The target is a DUF6527 family protein from Enterobacterales.

Target sequence: MCHILAKILRWLNFTHFDFITKKSKSYPLASEVNDEEIIFVTDSGVQKWACLRCPGQCGAVISLSLNQNRSPKWTLTTDLLNRSTLKPSIHQTNKCGCHFWITKGQVIWCKNGKPQKYN

Starting antibody Fv, with each chain numbered sequentially: VH: QVQLVQSGAEVKKPGSSVKVSCKASGGTLYDYAVSWVRQAPGQGLEWMGGIIQIYGTINYAQKFQGRVTITADESTSTAYMELSSLRSEDTAVYYCARGEILPLGRDKGPFIKYDIWGQGTTVTVSS VL: QSALTQPASVSASPGQSITISCTGTSSDVKLDYPVSWYQQHPGKAPKLLIFDDDTRISGVSHRFSGSKSGNTASLTISGLQAEDEADYYCASTLEDNTFVFGTGTKVTVL

All structures and binding changes here are a computer model's predictions, not experimental observations.

The first mutant combines heavy Asp31→Asn, heavy Leu102→Arg and light Thr55→Ile. The aspartate forms a salt bridge with target Lys95, and the leucine rests on target Trp49. The threonine lies against target Tyr27 and Trp49, hydrogen-bonding to the latter. In silico, affinity falls far below that of the starting design, which remains the running best. No reliable bound structure emerges, so the loss cannot be traced to any one swap.

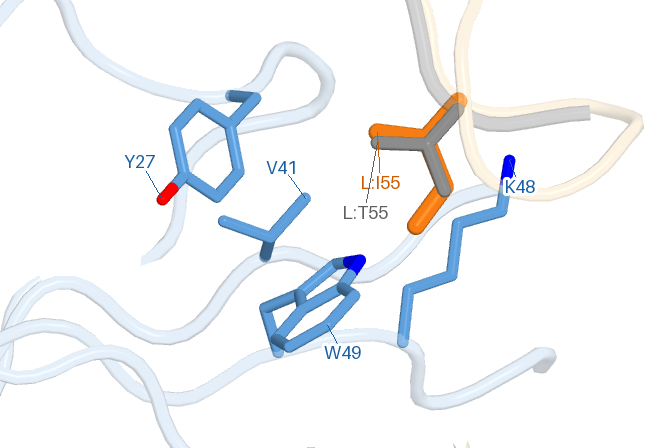
Light Thr55→Ile overlaid on the earlier pose near target Tyr27 and Trp49, with the old side chain gray, the new one orange and target residues blue. The close-ups each come from a single predicted structure, whose polar contacts are dashed; the discussion ignores those that don't recur across predictions.

Light Asp54→Glu lengthens a residue that holds target Lys48 through a salt bridge and a backbone hydrogen bond. The swap is predicted to be roughly neutral and is not kept. The hydrogen bond survives while packing against the lysine replaces the salt bridge, perhaps an even trade.

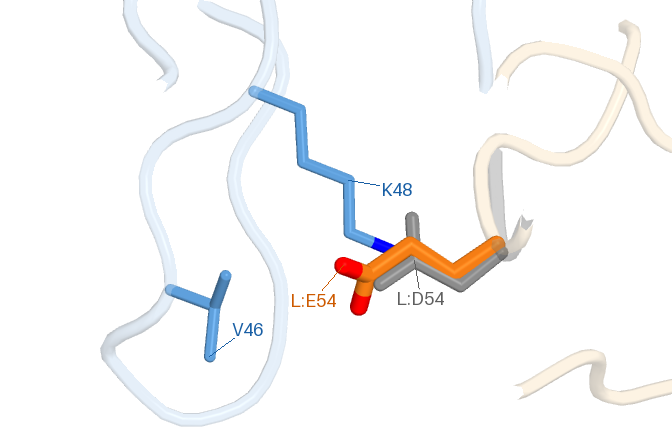
Light Asp54→Glu beside target Val46 and Lys48.

Two swaps are made together: heavy Gly105→Arg and light Arg56→Ile. The glycine shares a backbone hydrogen bond with target Ser71. Light Arg56 does the same with target Tyr27 and also forms a salt bridge with target Asp43. The computed outcome is an improvement in binding, making this the running best.

Heavy Arg105 only grazes target Ser71, and light Ile56 keeps the backbone bond without the salt bridge. These contacts don't explain the gain, and neither swap can be credited alone.

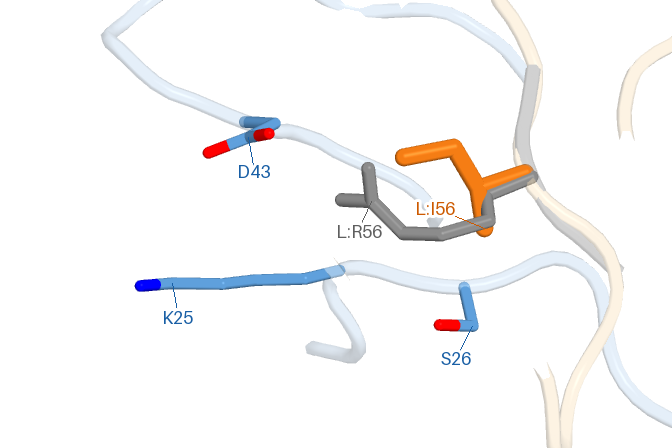
Light Arg56→Ile near target Lys25, Ser26 and Asp43.

Next come heavy Arg106→Thr, light Thr55→Ile and light Ile57→Met. The arginine brushes target Ser71, light Thr55 sits against target Tyr27 and Trp49, and light Ile57 leans on the same tyrosine. The combination seems to diminish predicted affinity sharply and is dropped. The model cannot settle on a complex. One suspect is the recurring light Thr55→Ile, since isoleucine keeps threonine's branched shape but lacks its hydrogen-bonding hydroxyl.

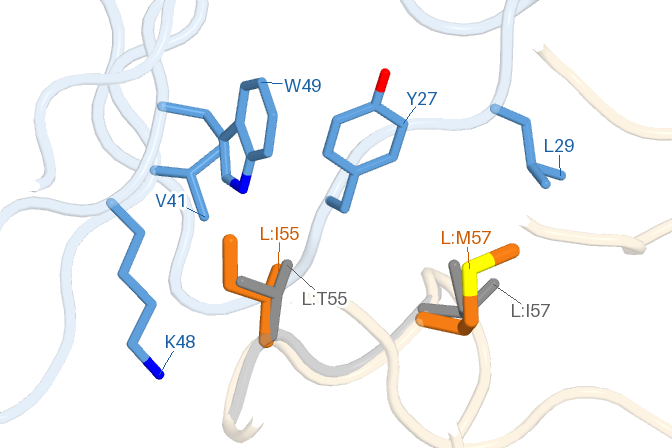
Light Thr55→Ile and Ile57→Met overlaid on the earlier pose near target Tyr27, Leu29 and Trp49.

Heavy Leu102→Phe puts an aromatic ring where leucine meets target Trp49. Its modelled effect on binding is about neutral, so the running best stands. Phenylalanine touches the same tryptophan, and heavy Leu104 picks up a backbone hydrogen bond with target Ser71. Either hydrophobic side chain appears to serve here.

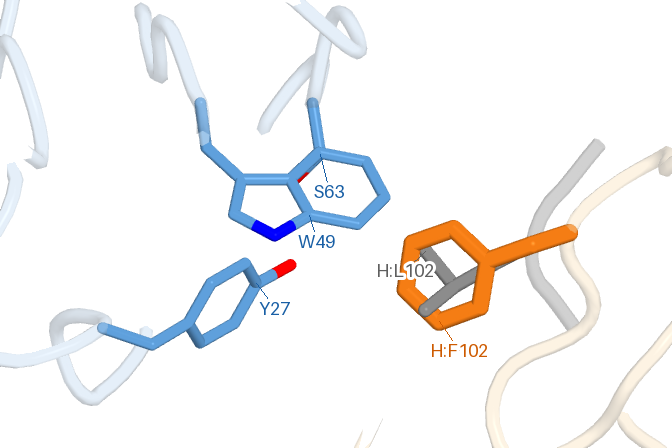
Heavy Leu102→Phe beside target Tyr27, Trp49 and Ser63.

Heavy Ile112→Gly removes a side chain with no consistent target contact. This form of the binder is predicted to grip the target more tightly and becomes the running best. Glycine makes no steady contact either, but light Asp54 now nestles against target Lys48, while heavy Pro103 loses its packing with target Pro72. The benefit is probably indirect, with glycine's flexibility perhaps letting the CDR-H3 loop settle more comfortably.

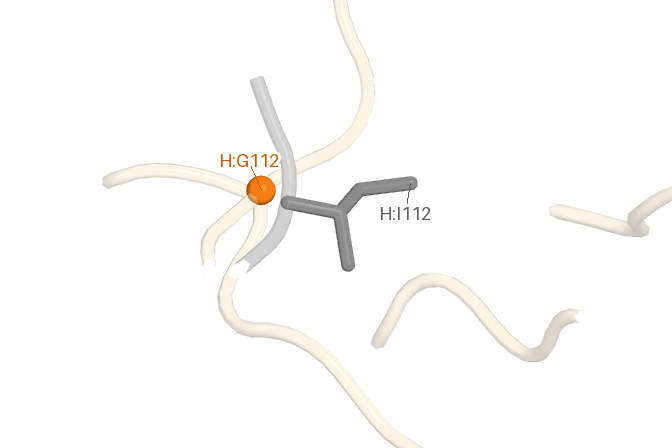
Heavy Ile112→Gly, with no target residue near enough to draw.

Heavy Lys113→Trp is paired with light Phe51→Val. The lysine lies along target Tyr27, while the phenylalanine, a framework residue, touches both target Tyr27 and Trp49. Computed affinity declines relative to the running best, and the pair is discarded.

The new tryptophan reaches both rings, but valine reaches only the tyrosine. Light Thr55 loses its packing and hydrogen bond with target Trp49 and leans on target Lys48. Light Asp52 gains a hydrogen bond to target Trp49, and light Asp54 trades packing for a salt bridge with target Lys48. Apparently these new contacts cannot make up for the original fit around the target's tryptophan.

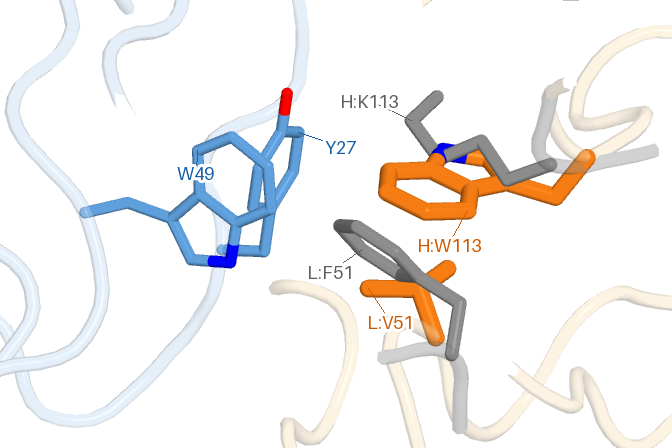
Light Phe51→Val and heavy Lys113→Trp beside target Tyr27 and Trp49.

Heavy Leu104→Pro changes a residue that, in the running best, is tucked among target Ile62, Leu64, Trp74, Ile90, His91 and Gln92. According to the prediction, the swap severely compromises binding, so leucine stays. No dependable pose is found. Proline likely fills this largely hydrophobic patch poorly, and its ring may also distort the loop's backbone.

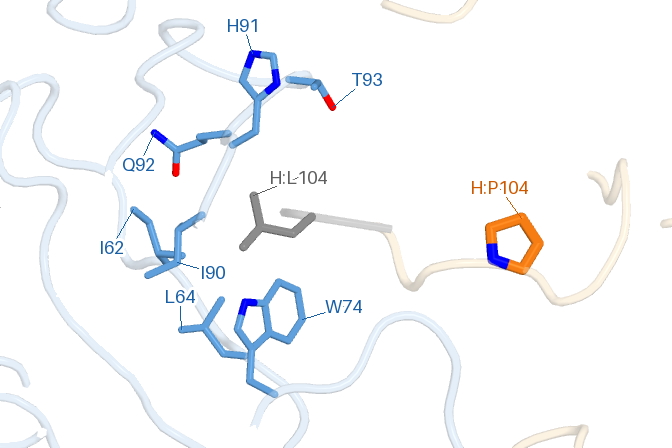
Heavy Leu104→Pro overlaid on the earlier pose among target Ile62, Leu64, Trp74, Ile90 and His91.

Light Phe51→Tyr adds a hydroxyl to the ring that meets target Tyr27 and Trp49. The predicted outcome is a steep decline in binding, and the swap is set aside. The model cannot place this mutant with confidence. A plausible reading is that the site has neither room nor a hydrogen-bond partner for the extra polar group.

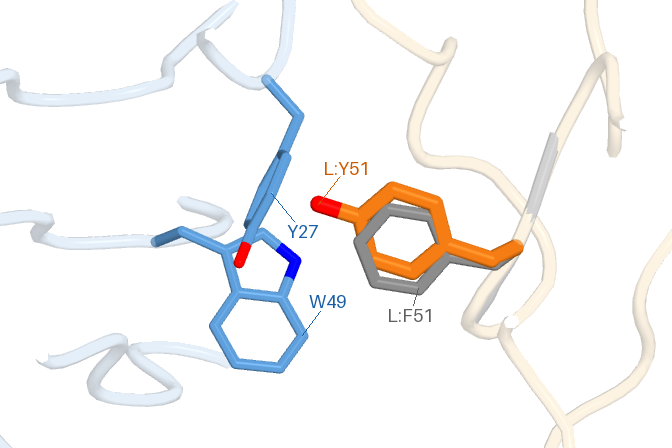
Light Phe51→Tyr overlaid on the earlier pose beside target Tyr27 and Trp49.

Three swaps fall in CDR-L2: light Asp52→Arg, Thr55→Ser and Ser58→Gly. The aspartate touches target Trp49 and pairs with target Arg70, and the threonine engages target Tyr27 and Trp49. The serine bonds to the backbone of target Tyr27, rests on target Pro28 and hydrogen-bonds to target Glu32.

Together the swaps seem to diminish modelled affinity greatly, and none is kept. No trustworthy structure results. Repulsion from target Arg70, the loss of threonine's methyl and the missing hydroxyl at light position 58 could each contribute.

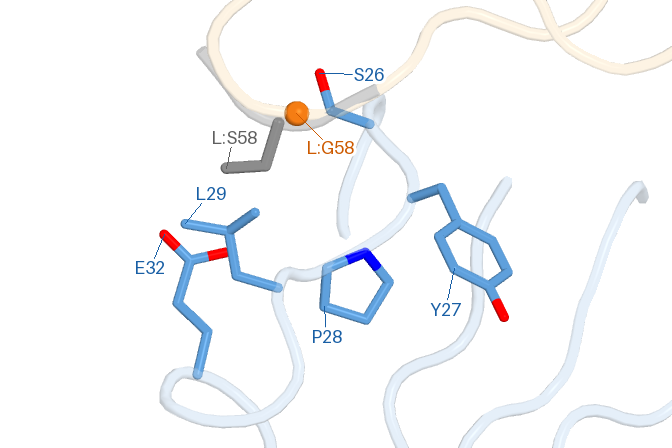
Light Ser58→Gly overlaid on the earlier pose near target Tyr27, Pro28 and Glu32.

Another mutant carries heavy Tyr32→Ser, heavy Leu102→Gly and light Ile56→Phe. The tyrosine has no stable target contact, the leucine rests on target Trp49, and the isoleucine bonds backbone to backbone with target Tyr27. The computed effect is strongly unfavorable for binding, leaving the running best unchanged.

Phenylalanine keeps the backbone bond and adds packing with target Lys25 and Ser26. However, neither serine nor glycine steadily touches the target, and light Asp54 loses its packing with target Lys48. Stripping the leucine from target Trp49 is a likely cost, though it is not tested alone.

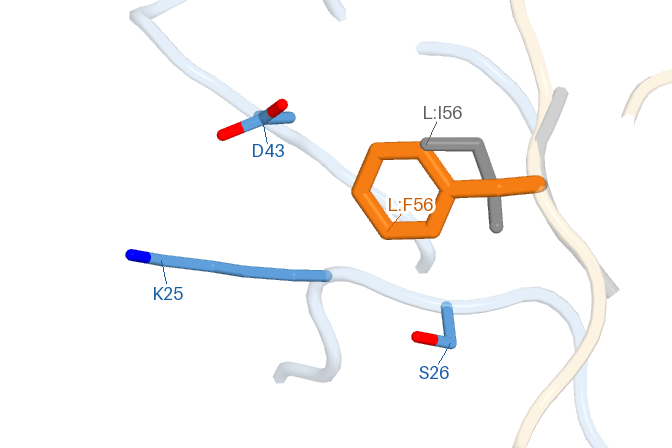
Light Ile56→Phe near target Lys25, Ser26 and Asp43.

Heavy Tyr55→Asp arrives with light Pro34→Leu and light Ile56→Trp. The tyrosine and proline only skim target Asn94 and Arg70, respectively, while the isoleucine makes its backbone bond with target Tyr27. This form is expected to grip far less tightly and is dropped. With no convincing complex to inspect, the cause stays open.

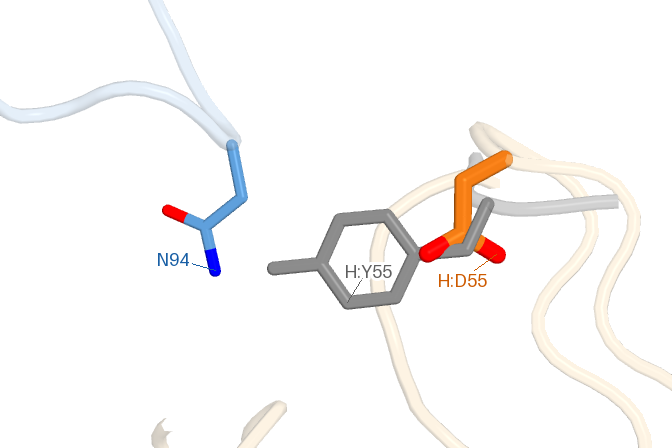
Heavy Tyr55→Asp overlaid on the earlier pose beside target Asn94.

Light Pro34→Val and light Thr55→Lys replace the proline at the edge of target Arg70 and the threonine against target Tyr27 and Trp49. In silico, affinity drops far below the running best, which stays in place. The binding pose is uncertain, but a long, charged lysine plausibly fits badly where a compact threonine sits.

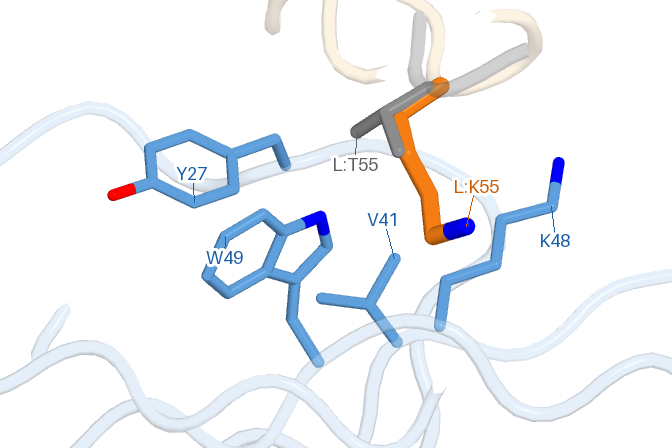
Light Thr55→Lys overlaid on the earlier pose near target Tyr27, Lys48 and Trp49.

In CDR-H3, heavy Leu102→Phe, Pro103→Leu and Lys113→Leu are combined. Beforehand, the leucine touches target Trp49 and the lysine touches target Tyr27, while the proline only grazes target Val61, Ile62, Ser63, Gln92 and Asn94. Per the model, the trio appears to boost binding, and it becomes the running best.

Heavy Phe102 lies against target Trp49 and Ser63, and heavy Leu103 settles onto target Trp74, His91 and Gln92. Heavy Leu104 gains contact with target Pro72, while heavy Leu113 has no steady target partner. Fuller hydrophobic packing by the loop may explain the gain. The phenylalanine swap was neutral alone in an earlier design, which hints that the others matter, but their shares cannot be separated.

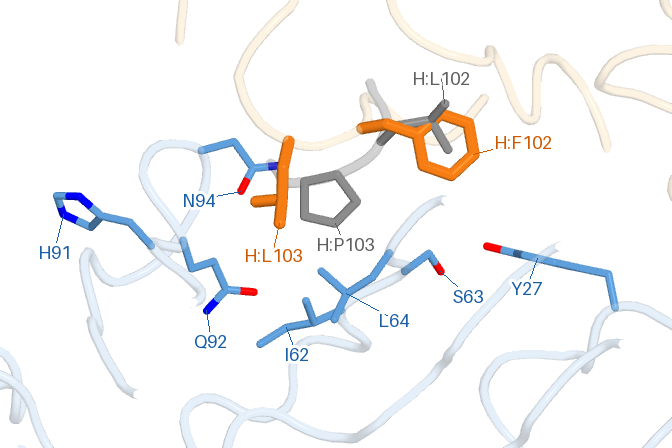
Heavy Pro103→Leu and Leu102→Phe near target Ser63, His91 and Gln92.

Heavy Tyr55→Trp enlarges a ring that only just reaches target Asn94. The predicted outcome is essentially no change in binding, so tyrosine stays. Tryptophan packs against that asparagine and hydrogen-bonds to it, and heavy Leu104 gains contact with target Trp49. The added contacts bring no clear benefit, possibly because they displace equally good interactions with water.

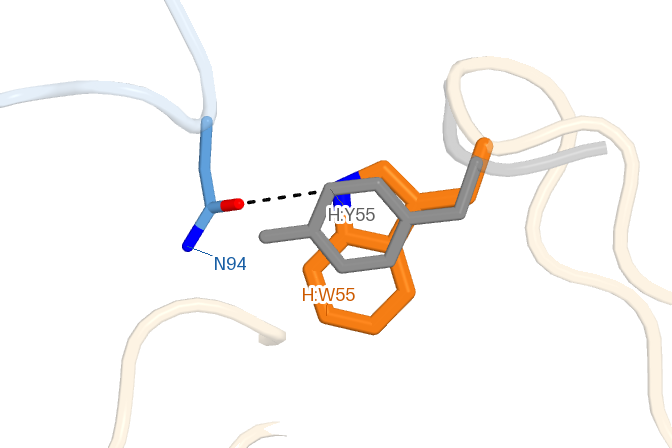
Heavy Tyr55→Trp beside target Asn94.

Heavy Asp31→Tyr replaces a residue that now holds target Lys95 by packing, a backbone hydrogen bond and a salt bridge. The swap seems to leave predicted affinity about intact and is not adopted. Tyrosine retains only the packing, and heavy Tyr32 joins it against the lysine. Aromatic contact along the lysine's chain may offset the lost polar bonds.

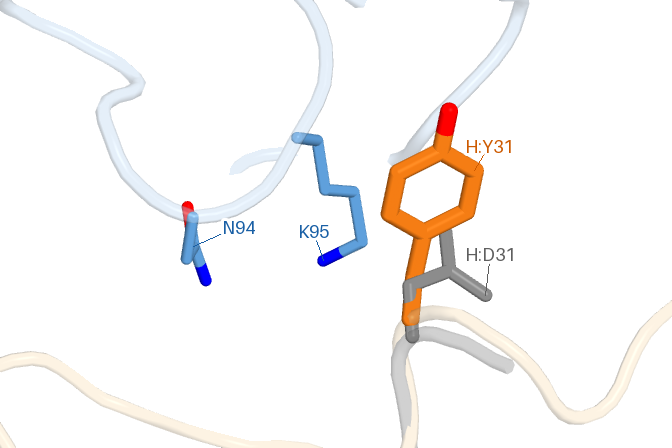
Heavy Asp31→Tyr beside target Asn94 and Lys95.

The overall best design carries heavy Leu102→Phe, Pro103→Leu, Gly105→Arg, Ile112→Gly and Lys113→Leu, plus light Arg56→Ile. It is predicted to bind far better than the starting design, with a confidently modelled interface.

Final sequence: VH: QVQLVQSGAEVKKPGSSVKVSCKASGGTLYDYAVSWVRQAPGQGLEWMGGIIQIYGTINYAQKFQGRVTITADESTSTAYMELSSLRSEDTAVYYCARGEIFLLRRDKGPFGLYDIWGQGTTVTVSS VL: QSALTQPASVSASPGQSITISCTGTSSDVKLDYPVSWYQQHPGKAPKLLIFDDDTIISGVSHRFSGSKSGNTASLTISGLQAEDEADYYCASTLEDNTFVFGTGTKVTVL

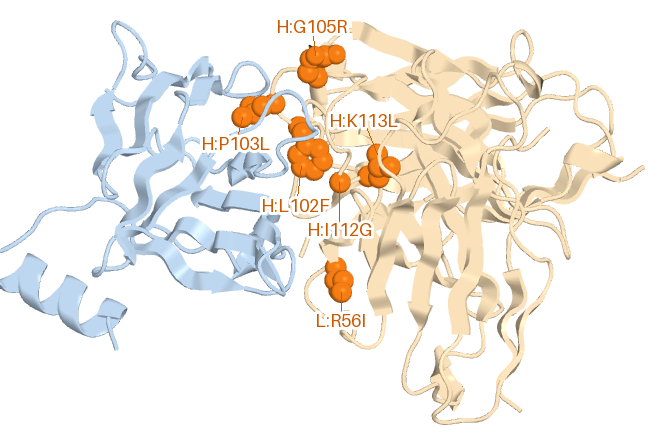
The whole final complex, with the target pale blue, the binder pale orange and side chains that differ from the start as orange spheres.

Against this target, the predictions favor a close fit around its Tyr27 and Trp49, supplied by light Phe51, Thr55 and Ile57 and a sizeable hydrophobic residue at heavy 102. Light 51 is best left as phenylalanine, since even tyrosine is very costly. Light 55 appears to suit a small, hydrogen-bonding threonine: every mutant replacing it fares far worse, though always alongside other swaps.

Polar contacts surround that core. Light Asp52 and Asp53 pair with target Arg70, and either aspartate or glutamate serves at light 54 beside target Lys48. Light Ile56 and Ser58 bond to the backbone of target Tyr27, with the serine also reaching target Glu32.

On the heavy chain, the predictions favor leucines at 103 and 104, covering the target surface around Pro72, Trp74, His91 and Gln92, and glycine at 112, which probably helps through loop shape. There is more latitude at heavy 31, which accepts aspartate or tyrosine, and heavy 55, which accepts tyrosine or tryptophan. The clearest things to avoid are proline at heavy 104 and tyrosine at light 51. The combined swaps also warn, less firmly, against glycine or arginine at heavy 102 and positive charge at light 52 or 55.